Biochemist: A tryptophan, right beside a tyrosine on a helix, stands out at this site on a bacterial DUF559 domain-containing protein.

The target reads: MGKHYLRDKRSPKPLNENVSRVMSSNKAKNTKPELTLRKALFANGIRGYRLNWKNAPGKPDIAFPGKKIAIFVNGCYWHRCPLCELPLPKTNVNFWKKKFENNIDRDKRKRRELCDIGWEVITIWECEIEDNAMNQIITIKKILNNE

The starting minibinder reads: MSERERLHARAVRFYEALLESDLSPRGFRRLLEQFREFVEEFEGGEGSMEELRETLRAMEDFLRELEQ

In silico complex, binder last:
């Protein structure tokens, strides 16, 4: 019917372009615990992993497909880290509680689906990475070596 | 201007406020992660406009809280 040649000023840019630009910024990169863990993996000679692996249920942040090991790096606030016990927001409390519950349920579902097809699932919290990334590397090495 | 266009403009303003904020790295990351989820729902046509509006309002309120 019609042609769509160009976006103009009256057609707002898709919001995902804004998100992509922020995620590429030094501010976002320097705050991402997954990046910290990946740098530690590389520095310690761990190879063979895939990032954001779409071929496994739950799209693990880091996957070793040959060994069926899936790693999820969870933000402590939204996934309700049991180690941190972070306080709820002071406003919109019921709204945020529902969001937290949905995230927890989704995390449980992802784990179940992976385990059902023979994957070992490791959850690493951002606070654990910030506290001692090397402890996480040691744990990963033990699992990779069947220890 | 449609309801969707108004919500889009409001989301852009939130995004700009987040970029300009002096939040701690953790505070910034918390809101950025939630905004990413909001964008996926908004662009994917998921959730009602009422739910999306509520989500954006909650993020705006949380930004103000974290900036204290």
């Amino acid at each position: 019917m019609g042609k769509h040649y160009l976006r103009d000023k009256r057609s707002p840019k898709p919001l995902n372009e804004n998100v992509s630009r922020v995620m590429s910024s030094n501010k976002a990169k320097n705050t991402k615990p997954e990046l910290t863990l990946r740098k530690a993996l590389f520095a310690n000679g761990i190879r063979g992993y895939r990032l954001n692996w779409k071929n496994a249920p739950g799209k693990p942040d880091i996957a070793f497909p040959g060994k069926k090991i899936a790693i999820f790096v969870n933000g402590c606030y939204w996934h309700r880290c049991p180690l941190c016990e972070l306080p709820l927001p002071k406003t919109n409390v019921n709204f945020w509680k529902k969001k937290f519950e949905n995230n927890i349920d989704r995390d449980k579902r992802k784990r179940r689906e992976l385990c059902d097809i023979g994957w070992e699932v490791i959850t690493i919290w951002e606070c654990e990475i910030e506290d001692n990334a090397m402890n996480q590397i040691i744990t990963i090495k033990k699992i990779l070596n069947n220890e | 201007m449609s309801e969707r266009e108004r919500l889009h403009a409001r989301a852009v303003r939130f995004y700009e406020a987040l970029l300009e904020s002096d939040l701690s790295p953790r505070g910034f990351r918390r809101l950025l992660e939630q905004f990413r989820e909001f964008v996926e729902e908004f662009e994917g046509g998921e959730g009602s406009m009422e739910e999306l509006r509520e989500t954006l309002r909650a993020m705006e309120d949380f930004l103000r809280e974290l900036e204290q």

How do they meet?

Structural biologist: All structures and binding effects here are inferred by computation, not measured. Binder helices 1 and 2 cover the target's L15, V19 and V22, while helices 2 and 3 meet that tryptophan, W78, along with Y77, F95 and W96. Each candidate is built from the running best and compared with it.

Biochemist: What does P25→L/R29→P do to the binder?

Structural biologist: The modelled interface deteriorates sharply. Both original residues touch target T31, and R29 forms salt bridges with target E126 and E130. The candidate has no reliable placement. Proline removes the charge and may disturb helix 2, though either swap could contribute.

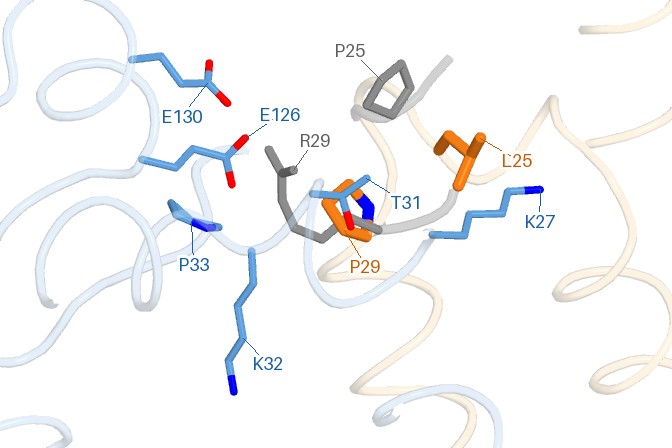
P25→L/R29→P is laid onto the earlier pose near target T31, E126 and E130, with old side chains gray, new ones orange and target residues blue. Here and below, any dashes link polar atoms that lie close in one sampled model; the text counts only contacts that most of the models share.

Biochemist: And H8→F/D61→E?

Structural biologist: The modelled interface holds steady. F8 keeps target L15 and reaches V19, but loses the hydrogen bond to the K13 backbone. E61 bonds to target N92 just as aspartate does. Neither swap is kept.

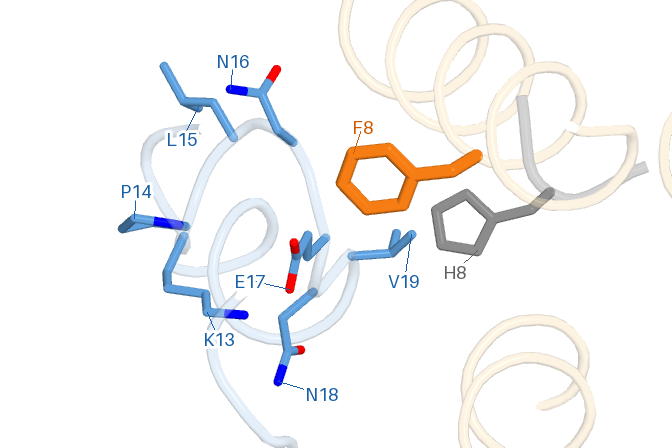
H8→F is shown with target K13, L15 and V19.

Biochemist: What about E33→L?

Structural biologist: It makes the modelled interface deteriorate. Glutamate only grazes target W78, leucine finds no lasting partner, and binder P25 loses target T31. The position may prefer a polar group, but these sparse contacts explain little.

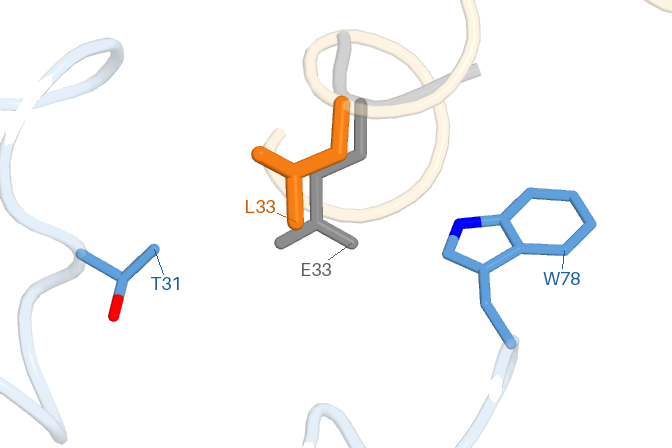
E33→L appears beside target T31 and W78.

Biochemist: How does R26→V fare?

Structural biologist: The modelled interface comes out about level. Valine gives up the salt bridges to target E126 and E130, while binder E65 gains a bond to the target's T91 backbone. Those bridges seem dispensable here, but the start remains the running best.

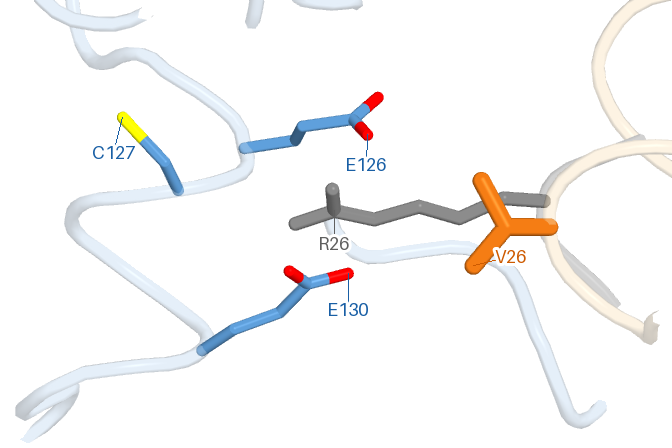
R26→V is drawn with target E126 and E130.

Biochemist: On helix 3, what follows from E65→W?

Structural biologist: A large deterioration of the modelled interface. E65 lies against target P89 and K90 and hydrogen-bonds to the K90 backbone; with tryptophan, the pose becomes uncertain. That loop plausibly wants a hydrogen-bond acceptor, which the bulky indole lacks.

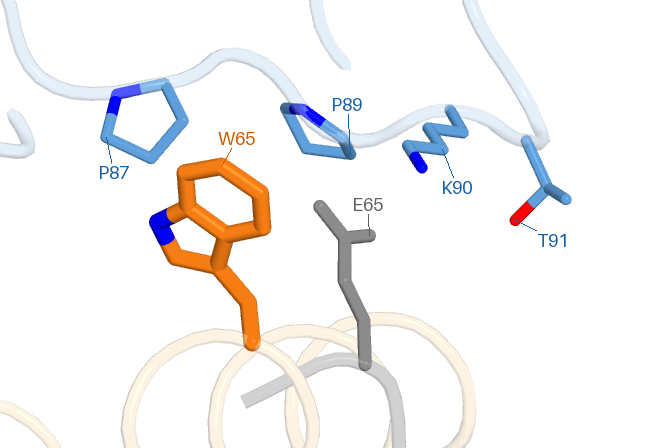
E65→W is shown by target P89, K90 and T91.

Biochemist: And R29→S/F62→D?

Structural biologist: The modelled interface deteriorates severely, leaving no trustworthy arrangement. Serine cannot replace R29's salt bridges, and aspartate puts a charge where F62 nestles among target Y77, W78, P89 and W96. Either change could be responsible.

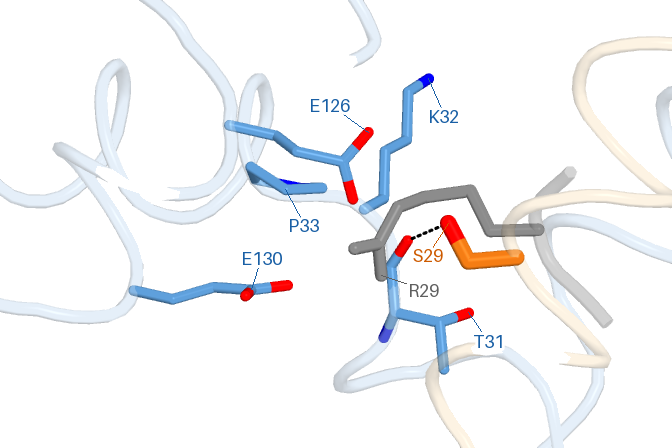
R29→S appears with target T31, E126 and E130.

Biochemist: What happens with S21→T/A58→V?

Structural biologist: Again the modelled interface deteriorates greatly, and placement is unclear. S21, in a binder loop, bonds to target K27 through its backbone, while A58 fits against target N92, F95 and W96. Branched valine may crowd that space, though its effect isn't isolated.

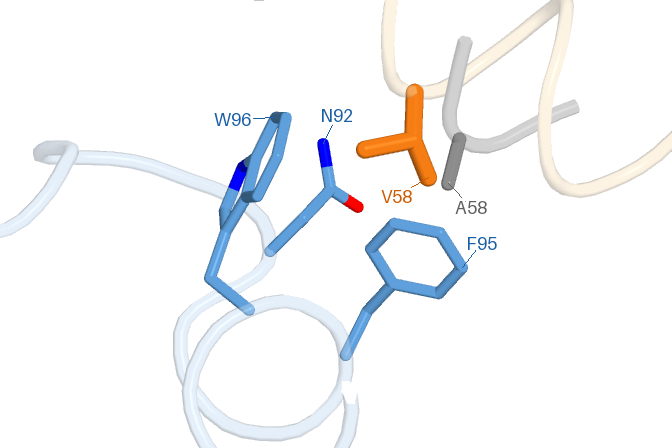
A58→V is drawn among target N92, F95 and W96.

Biochemist: What about T55→I/E65→Q?

Structural biologist: The modelled interface deteriorates steeply, with no dependable pose. Isoleucine adds bulk where T55 meets target F95, and glutamine removes the charge beside the target's K90 backbone. Their effects can't be separated.

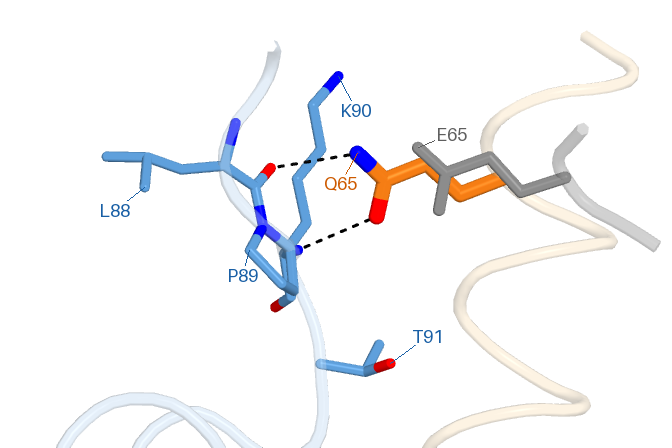
E65→Q is shown near target P89, K90 and T91.

Biochemist: And L32→E/E43→D, on helix 2?

Structural biologist: The modelled interface improves, making this candidate the running best. D43 retains target P14 and L15 and extends its hydrogen bonding from the L15 backbone to that of N16, perhaps because the shorter acid fits better. E32 keeps target M23 but releases V22, while binder Y15 gains target V19 and M23. The credit belongs to the pair.

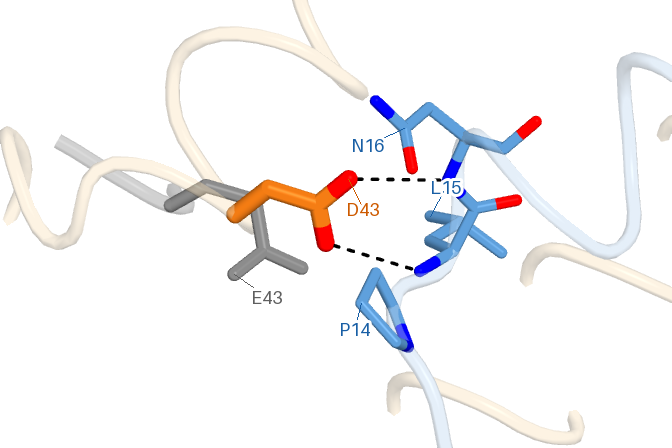
E43→D appears with target P14, L15 and N16.

Biochemist: What does Q34→I do?

Structural biologist: It improves the modelled interface and is carried forward. Glutamine rests against target W78 and W96; isoleucine meets Y77 and W96, and its hydrocarbon probably suits those rings better. The pose also shifts, letting binder E33 touch target G75 and bond to the W78 backbone, although near the like-charged E126.

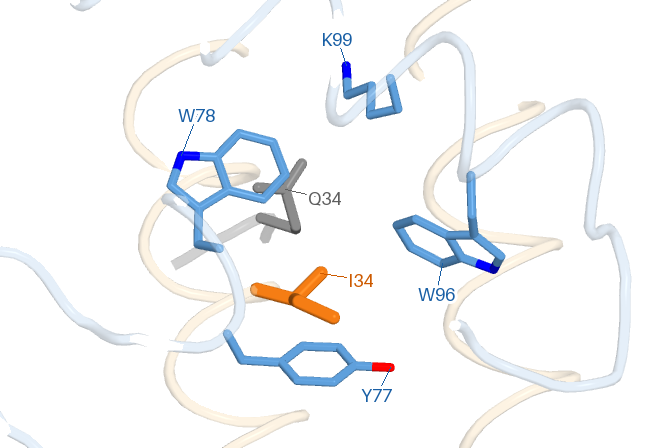
Q34→I is drawn with target Y77, W78 and W96.

Biochemist: How about E54→W/F62→I?

Structural biologist: Here the modelled interface deteriorates heavily. Position 54 still touches target F95, while position 62 keeps target P89 but trades Y77 for W96. Binder E65 also loses target P89 and its bond to the T91 backbone. Phenylalanine may help seat this end of helix 3, but W54 could share the blame.

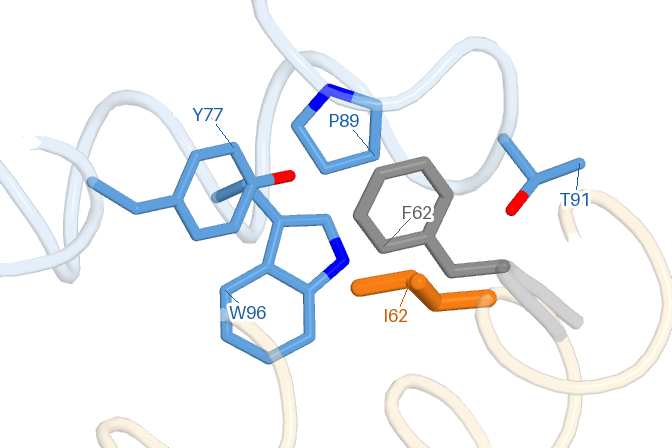
F62→I is shown among target Y77, P89 and W96.

Biochemist: And E54→M/E65→I?

Structural biologist: The modelled interface deteriorates. M54 preserves the contact with target F95, but I65 merely touches target T91, giving up glutamate's hydrogen bonds to K90 and T91. Although paired with another swap, this fits a preference for an acid at 65, as do the tryptophan and glutamine candidates.

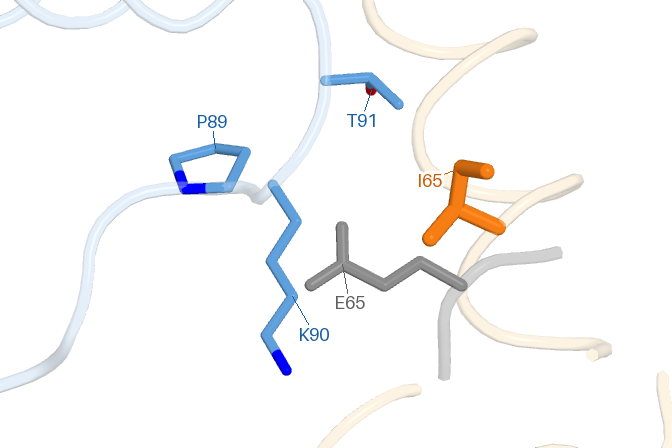
E65→I appears beside target P89, K90 and T91.

Biochemist: What comes of R36→E/A58→E?

Structural biologist: A sharp deterioration of the modelled interface, without a credible pose. R36 only skims target A28 and T31, whereas A58 sits against target N92, F95 and W96. Crowding at 58 would fit both glutamate and valine, though neither appears alone.

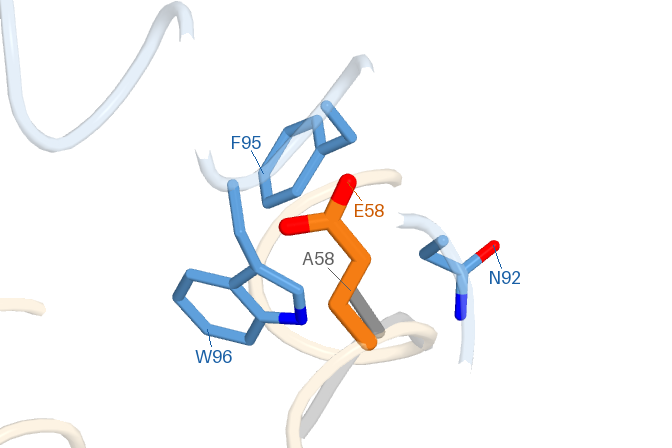
A58→E is laid onto the earlier pose beside target N92, F95 and W96.

Biochemist: What about E33→D/R36→N?

Structural biologist: With these the modelled interface improves, and both join the running best. D33 keeps glutamate's contacts, including bonds to the target's Y77 and W78 backbone, and N36 has no stable partner. Binder R29 settles against target E126 but loses its bridge to E130. The contacts don't clearly explain the gain.

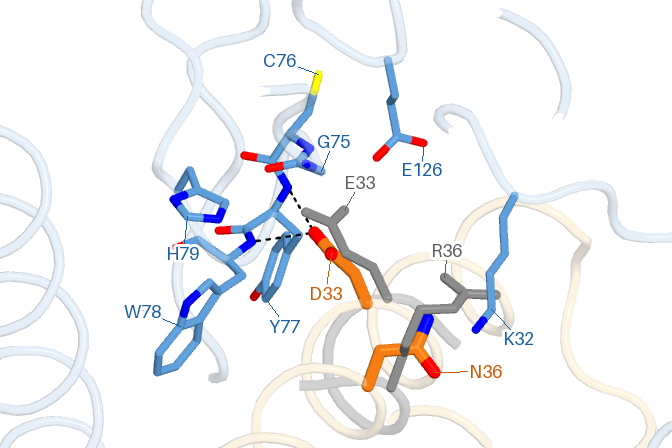
E33→D/R36→N is drawn with target G75, Y77, W78 and E126.

Biochemist: And F38→M/E41→D?

Structural biologist: That candidate's modelled interface deteriorates. Methionine loses F38's contact with target L15, and the shorter acid at 41 moves its salt bridge from target K99 to R106. Either could matter, and neither swap stays.

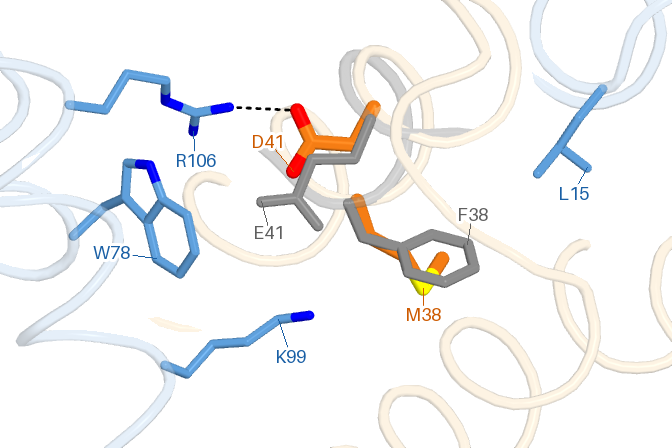
F38→M/E41→D appears with target L15, K99 and R106.

Biochemist: On helix 1, how does L19→A fare?

Structural biologist: The modelled interface is essentially unchanged. By now L19 only brushes target V22, and alanine brushes V22 and N26, so there is probably little to lose. The running best keeps leucine.

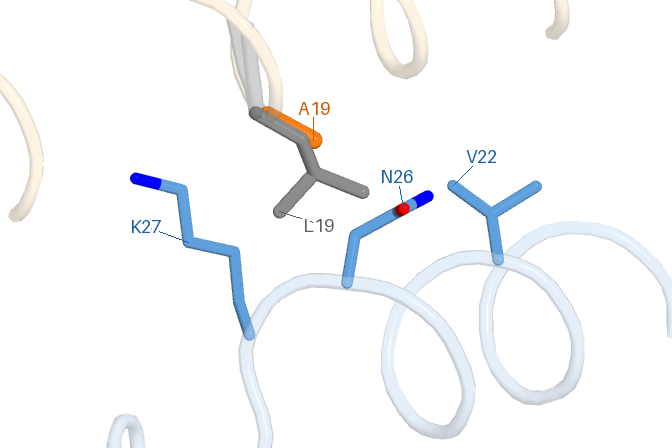
L19→A is shown near target V22 and N26.

Biochemist: And Y15→F?

Structural biologist: It leaves the modelled interface much the same. Either ring lies against target V19, V22 and M23, suggesting that the hydroxyl adds little. Tyrosine stays.

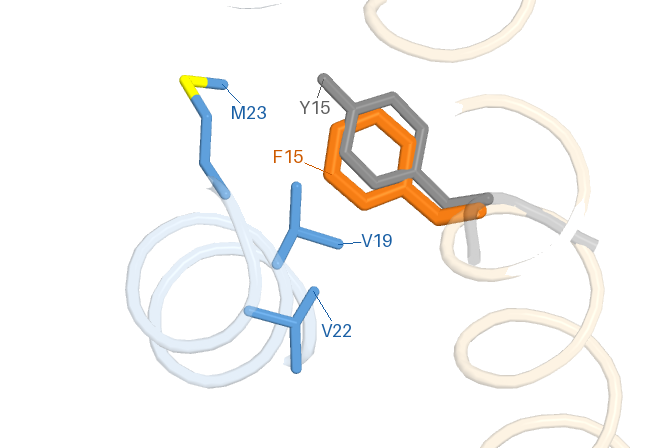
Y15→F is drawn with target V19, V22 and M23.

Biochemist: Which candidate is best overall?

Structural biologist: The one carrying L32→E/E33→D/Q34→I/R36→N/E43→D. Its modelled interface improves greatly over the start and is confidently predicted.

Its sequence is: MSERERLHARAVRFYEALLESDLSPRGFRRLEDIFNEFVEEFDGGEGSMEELRETLRAMEDFLRELEQ

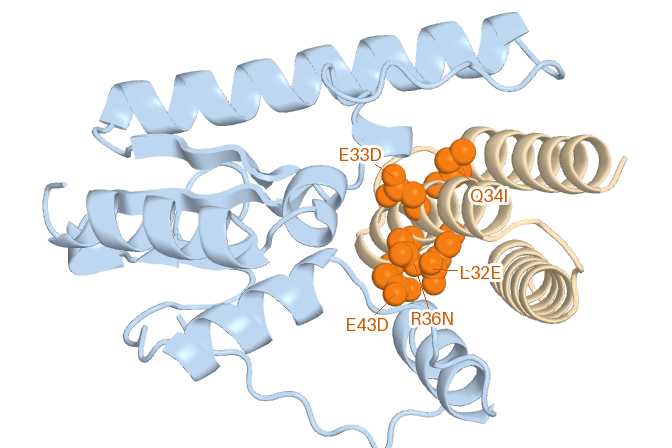
The final complex shows the target in pale blue and the binder in pale orange, with side chains that differ from the start as orange spheres.

Biochemist: So what does this target want from a binder?

Structural biologist: The predictions favor nonpolar cover for its hydrophobic patches. Binder A11, F38, V39 and F42 surround target L15, and an aromatic ring at binder position 15 covers target V19, V22 and M23. Against the target's Y77, F95 and W96, they favor isoleucine at binder position 34 and, judging from paired swaps, a small residue at 58 and phenylalanine at 62.

They also favor acids that accept hydrogen bonds from the target's backbone: binder D33 at Y77 and W78, D43 at L15 and N16, and E65 at K90 and T91. Salt bridges from binder R29 to target E126 and binder E41 to target K99 look worth keeping, while binder positions 19 and 26 tolerate the smaller residues tried. The predictions argue against hydrophobic replacements at 33 or 65 and, less certainly, against bulk at 58, charge at 62 or proline at 29.